Side-chain substitutions at a nanobody interface

The target is an immunoglobulin V-set domain-containing protein from Holothuria leucospilota.

Target sequence: MCEHRQYLELGKSGIISCSFQEGFFGVFWFNTTNYRSEEPILHFTQSSKTGVGYTSGEYDVLENGSLVIINVTFQHETSFTVAYFQSQRDAALYYDVKVVVLGR

Starting nanobody, numbered sequentially along the chain: QVQLQESGGGLVQAGGSLRLSCAASGSLDDYDAVGWYRQAPGKEREQVAGILSFGYPRYADSVKGRFTISRDNDTVYLQMNSLKPEDTAVYYCAAQIFRRGDNPESKTYWGQGTQVTVSS

Computed backbone of the complex, before any changes:
């Protein structure tokens, strides 16, 4: 479960917080809601982290599956999607999160 | 709504190979996942392999390293190598829409199935 709207501070590290059931298989994060035609920015399965958003240093992921934005900018003020898998064989659950960036 | 038609099943000796094909009557881009399930007599239908809309493949532990799923437009393939008698089952192609937020319903569209029989 992820809150549909989350507020992050400009120029700081920010967390898109989610509450996933313990022992989940993995999550895939997208920086768009158009996930069917896009690559995930981050893949997190069985504690393995991959994806161009991770290797570039723009994003990280917590062990609980929450996404970290290393340095929040106004370009991060968009909607993200997470595909969540409790187990490898289950259907995914998809959640959209709108990020609002607070400046000052 | 998609219609799915499987082909490529048959009888093969243990250690052999088969390649299953699934032709879709419509665009598979409208689905969150496509893939293969199987059902042996007296058992529940289980996922064998699937490929997510963004290209990520998933495999049952029992087939990892032996089976490979791939997709070319609206056709899905399952390459089955090093076949074992326990792989004997009816194999079904499937296209799936997952749950999203508050939408409680996922949907699975099934093909007719193709028999795979592996003799020792």

All structures and binding effects here were computed by a model, and none were measured.

The starting design served as the reference for the first variant, which combined Y31D in the binder's CDR1 with S53E in CDR2. Y31 had grazed target R36, and S53 had rested against it. Predicted binding was much weaker. No reliable pose emerged, so although acids might seem natural partners for an arginine, neither the offending substitution nor the cause could be identified.

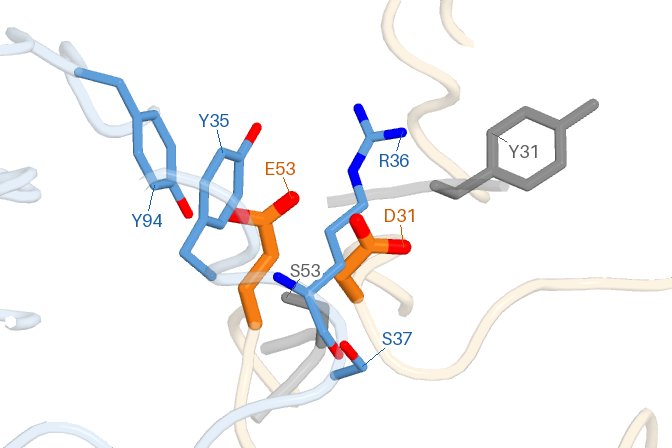
Y31D and S53E near target Y35, R36 and Y94, with old side chains gray, new ones orange and target residues blue. These views use one predicted model apiece and draw its polar contacts as dashes; some don't hold up in repeat predictions, and the text doesn't count them.

Next came D30E with F98L. The backbone of binder D30 had hydrogen-bonded to target R36, while F98 in CDR3 lay against target A91, A92 and Y94. Predicted binding was reduced. The binder could not be placed with confidence, leaving open whether the longer acid or the lost ring mattered.

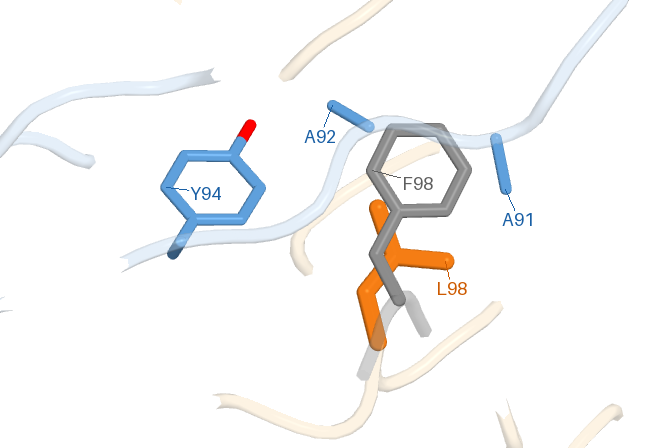
F98L beside target A91, A92 and Y94.

D32G removed a binder side chain that hydrogen-bonded to target Y35, formed a salt bridge with R36 and packed against Y94. Predicted binding was essentially unchanged, and the reference was retained. The glycine only brushed target Y94, and binder D30 and S53 lost their contacts with R36. Binder F98, however, left target A91 and gained Y35 and R36, which may have compensated.

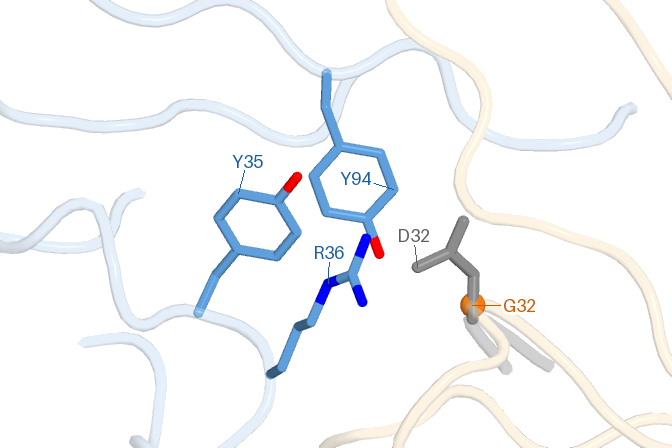
D32G with target Y35, R36 and Y94.

S53M put a long, nonpolar side chain in place of the binder serine that touched target R36. This variant was inferior by the score. Its pose was uncertain, but methionine may need more room than the site offers.

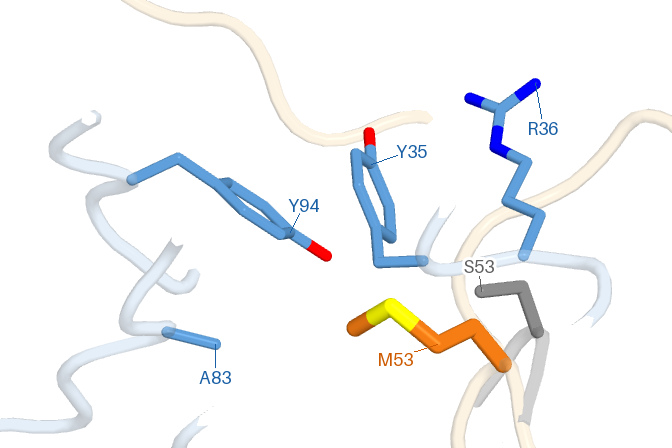
S53M among target Y35, R36, A83 and Y94.

D32Y was paired with S53A, altering both the binder aspartate that engaged target Y35, R36 and Y94 and the serine beside R36. Together they were expected to hurt greatly. No dependable structure resulted. Since glycine had been tolerated at binder position 32, losing the charge seemed an insufficient explanation; the bulky tyrosine or the missing serine hydroxyl could have been responsible.

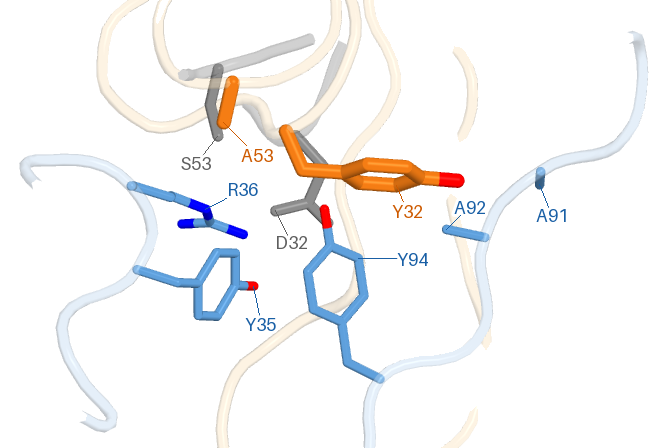
D32Y and S53A near target Y35, R36, A92 and Y94.

I97W enlarged a binder CDR3 residue that had only glancing contact with target R36. Predicted binding was weaker. With no trustworthy pose, the contacts offered no explanation, though a large indole could have disturbed the loop.

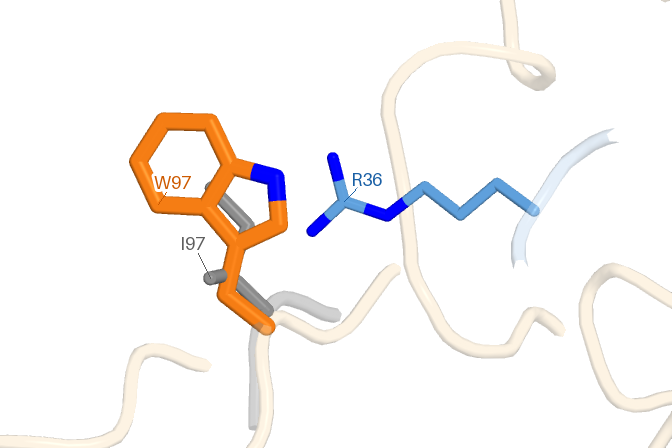
I97W and target R36.

In the binder's CDR2, L52Y replaced a leucine that packed against target F85. Predicted binding improved, and this variant became the reference. The tyrosine kept the F85 contact and reached target A92, both packing against it and hydrogen-bonding to its backbone. Binder F54 exchanged target P40 for A83 and F85, and binder D102 gained a hydrogen bond to target Y95. Meanwhile, binder F98 lost target A92, and binder R99 lost its backbone bond to target Y94. Tyrosine probably suited the site because its ring could cover a nonpolar surface while its hydroxyl reached a polar backbone group.

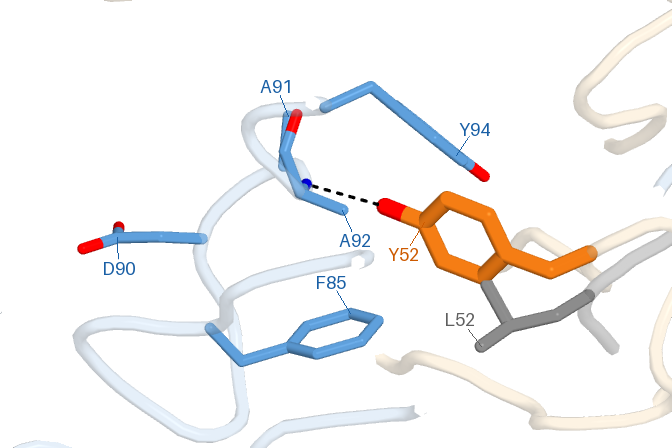
L52Y with target F85, A91, A92 and Y94.

On this new background, F54I replaced the binder ring that lay against target F28, F30, A83 and F85. The variant was far inferior by the score and had no well-defined pose. Isoleucine is also hydrophobic, so the loss suggested that this aromatic patch needs the reach and flat face of a ring.

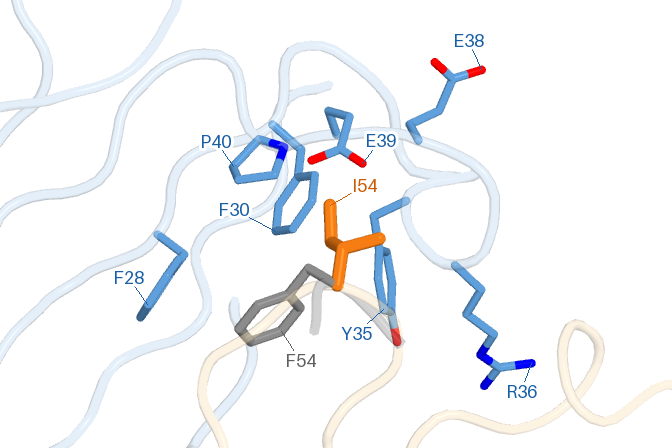
F54I near target F28, F30, R36 and P40.

S53G stripped away the binder side chain resting on target R36. Predicted binding fell sharply, and no convincing complex was obtained. Methionine had also fared poorly, so size in one direction could not be the whole story. Serine may both fit a tight space and steady CDR2, which glycine would leave more flexible.

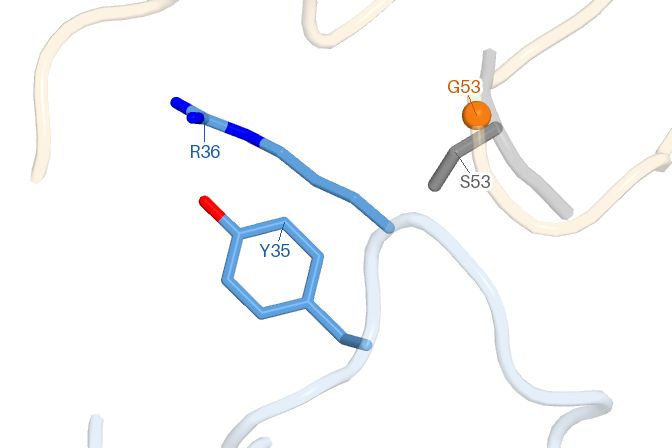
S53G beside target Y35 and R36.

The following variant joined D29Q to R99G. Binder D29 had skimmed target R36, and R99 had no persistent target contact in the reference. Predicted binding stayed about level, so neither substitution was carried forward. Q29 still only skimmed the arginine, while G99 made a backbone-to-backbone hydrogen bond with target Y94. Binder F54 and F98 regained target P40 and A92, respectively, but binder Y52 lost its hold on A92 and D32 stopped packing against target Y35. These gains and losses may have cancelled.

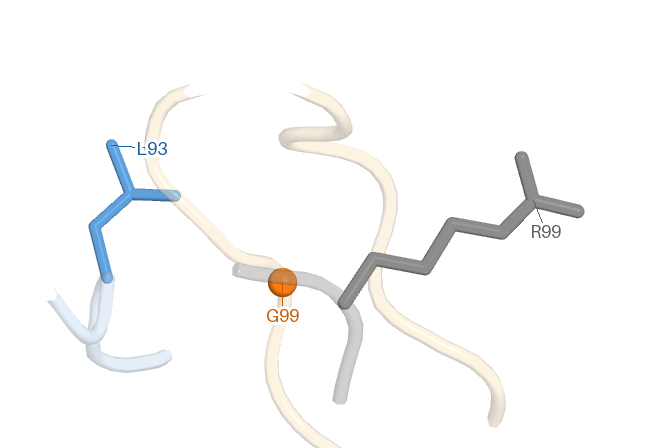
R99G next to target L93.

Y56P replaced a binder CDR2 tyrosine that covered target F25, F28 and F85. The substitution was expected to hurt badly. The pose was unresolved, but proline both removes the aromatic surface and constrains the backbone, and either effect could have been costly.

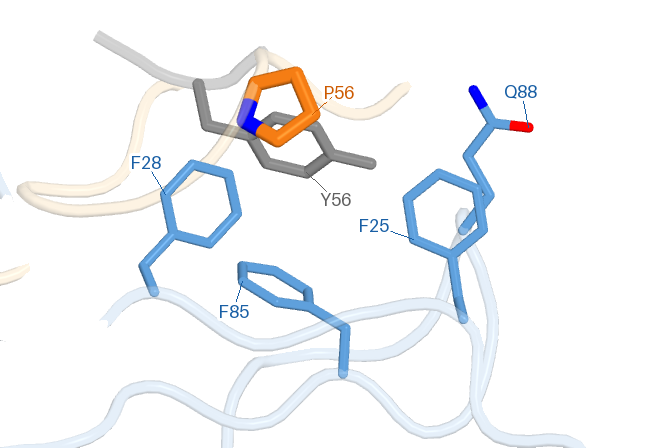
Y56P with target F25, F28, F85 and Q88.

S53F and Y59W introduced larger rings at binder positions that had touched target R36 and, faintly, R89. Predicted binding was greatly reduced, with no credible placement of the binder. This fitted the earlier sensitivity of position 53, although the tryptophan's share could not be separated.

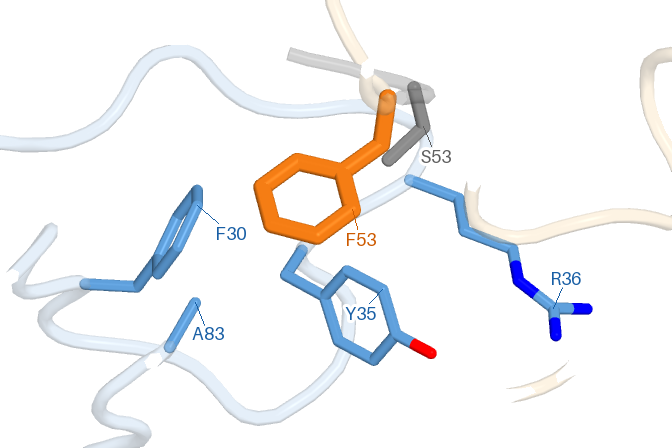
S53F among target F30, Y35, R36 and A83.

D29Y exchanged the binder aspartate at the fringe of target R36 for an aromatic residue. Weaker binding was predicted. The tyrosine made only slight contact with target R36 and S37, which did not explain the decline. Lost charge alone was a doubtful cause, since the variant containing neutral Q29 had held level.

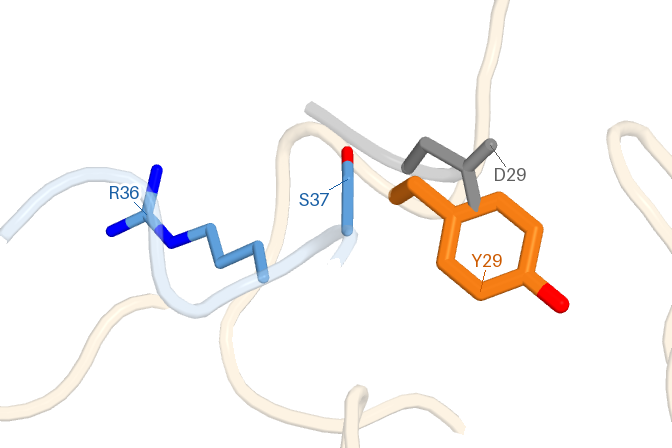
D29Y near target R36 and S37.

Y31F and Y56G were then combined. Binder Y31 had lightly touched target R36, whereas Y56 had packed against target F25, F28 and F85. The pair was markedly inferior by the score and gave no reliable structure. Flexible glycine, like rigid proline, removed the ring at position 56, making lost aromatic packing a plausible common cause. A contribution from Y31F could not be excluded.

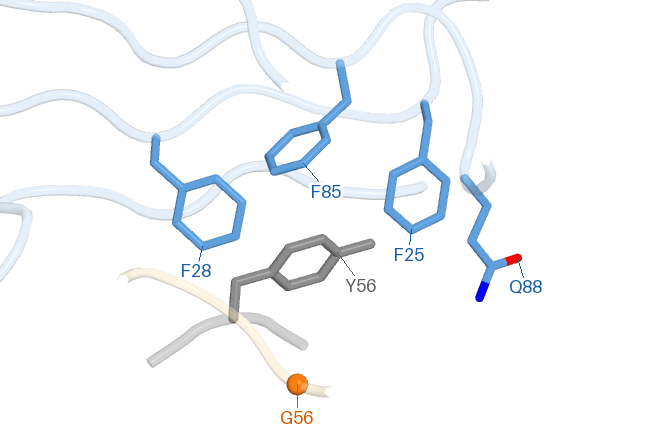
Y56G with target F25, F28, F85 and Q88.

F98D was combined with R99G in the binder's CDR3. In the reference, F98 packed against target A91 and Y94, and R99 lacked a stable partner. Predicted binding was much stronger, and the variant became the new reference, carrying Y52, D98 and G99. D98 hydrogen-bonded to the backbone of target A92 and packed against A92 and Y94. G99 paired its backbone with that of Y94, while binder D102 lost contact with target Y95. A short polar side chain beside a flexible glycine may have let the loop fit closely along the target backbone. R99G had brought no gain alongside D29Q, but F98D was never tested alone, so the credit belonged to the pair.

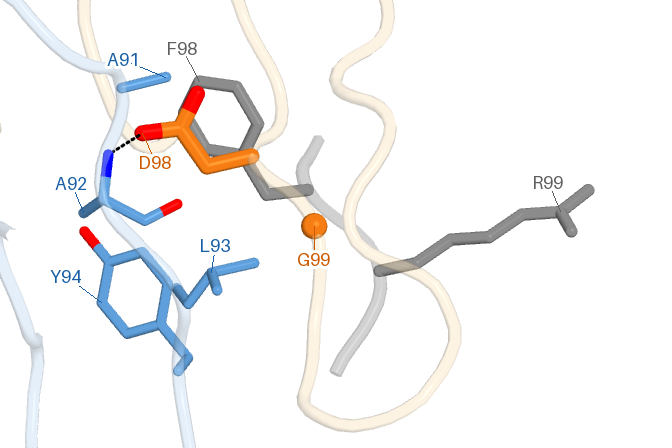
F98D and R99G along target A91, A92, L93 and Y94.

Y31R placed a positive charge where the binder tyrosine had just reached target R36. Predicted binding was far weaker, and the reference stood. The binder shifted: R31 packed against target F28 and F85, hydrogen-bonded to Y94 and the backbone of A92, and lay close to the like-charged R36. Binder D29 gained a salt bridge with R36, but D30 lost its bond to that arginine and D32 lost its hydrogen bond to target Y35 and packing against Y94. Repulsion may have contributed. However, the variants containing D31 or F31 had also fared badly, albeit with other substitutions, so the tyrosine itself may support the binder's loop shape.

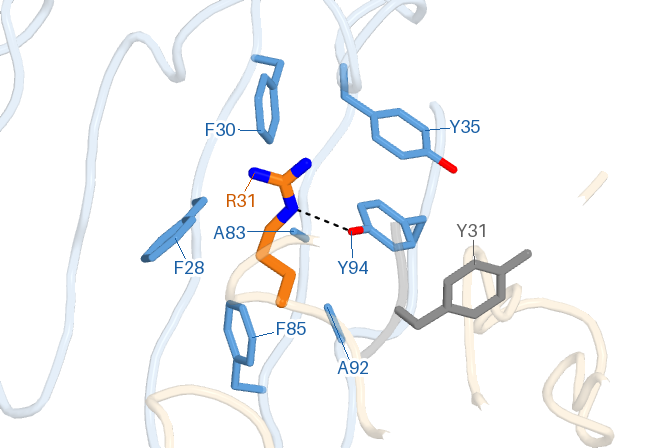
Y31R among target F28, F30, F85, A92 and Y94.

The best design overall therefore carried L52Y, F98D and R99G. Its predicted binding was much stronger than that of the starting nanobody, and its modelled interface was moderately confident.

Final sequence: QVQLQESGGGLVQAGGSLRLSCAASGSLDDYDAVGWYRQAPGKEREQVAGIYSFGYPRYADSVKGRFTISRDNDTVYLQMNSLKPEDTAVYYCAAQIDGRGDNPESKTYWGQGTQVTVSS

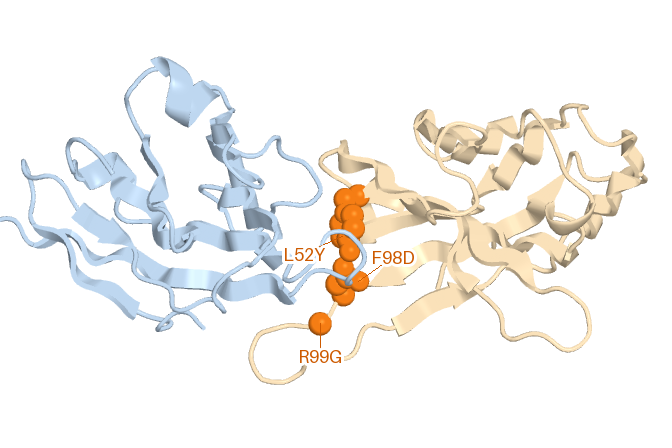
The final complex, with the target pale blue, the binder pale orange and side chains that differ from the start as orange spheres.

For this target, the predictions favored aromatic rings at binder positions 54 and 56 over the patch formed by target F25, F28, F30, A83 and F85, with a tyrosine at 52 linking F85 to the backbone of A92. They also favored the binder pair D98 and G99, which, with G101, hydrogen-bonded to the backbone of target A92 and Y94. Around this core, binder R58 bonded to the backbone of target Q88 through D90, binder D61 paired with target R89, and binder R100 paired with target D96, although none of these positions was varied.

Near target R36, the predictions favored keeping binder S53 and probably Y31, while D32 could give way to glycine despite its salt bridge. They argued against removing the rings at binder positions 54 and 56, enlarging or deleting the side chain at 53, placing arginine at 31, and adding bulky aromatics at 29 or 97.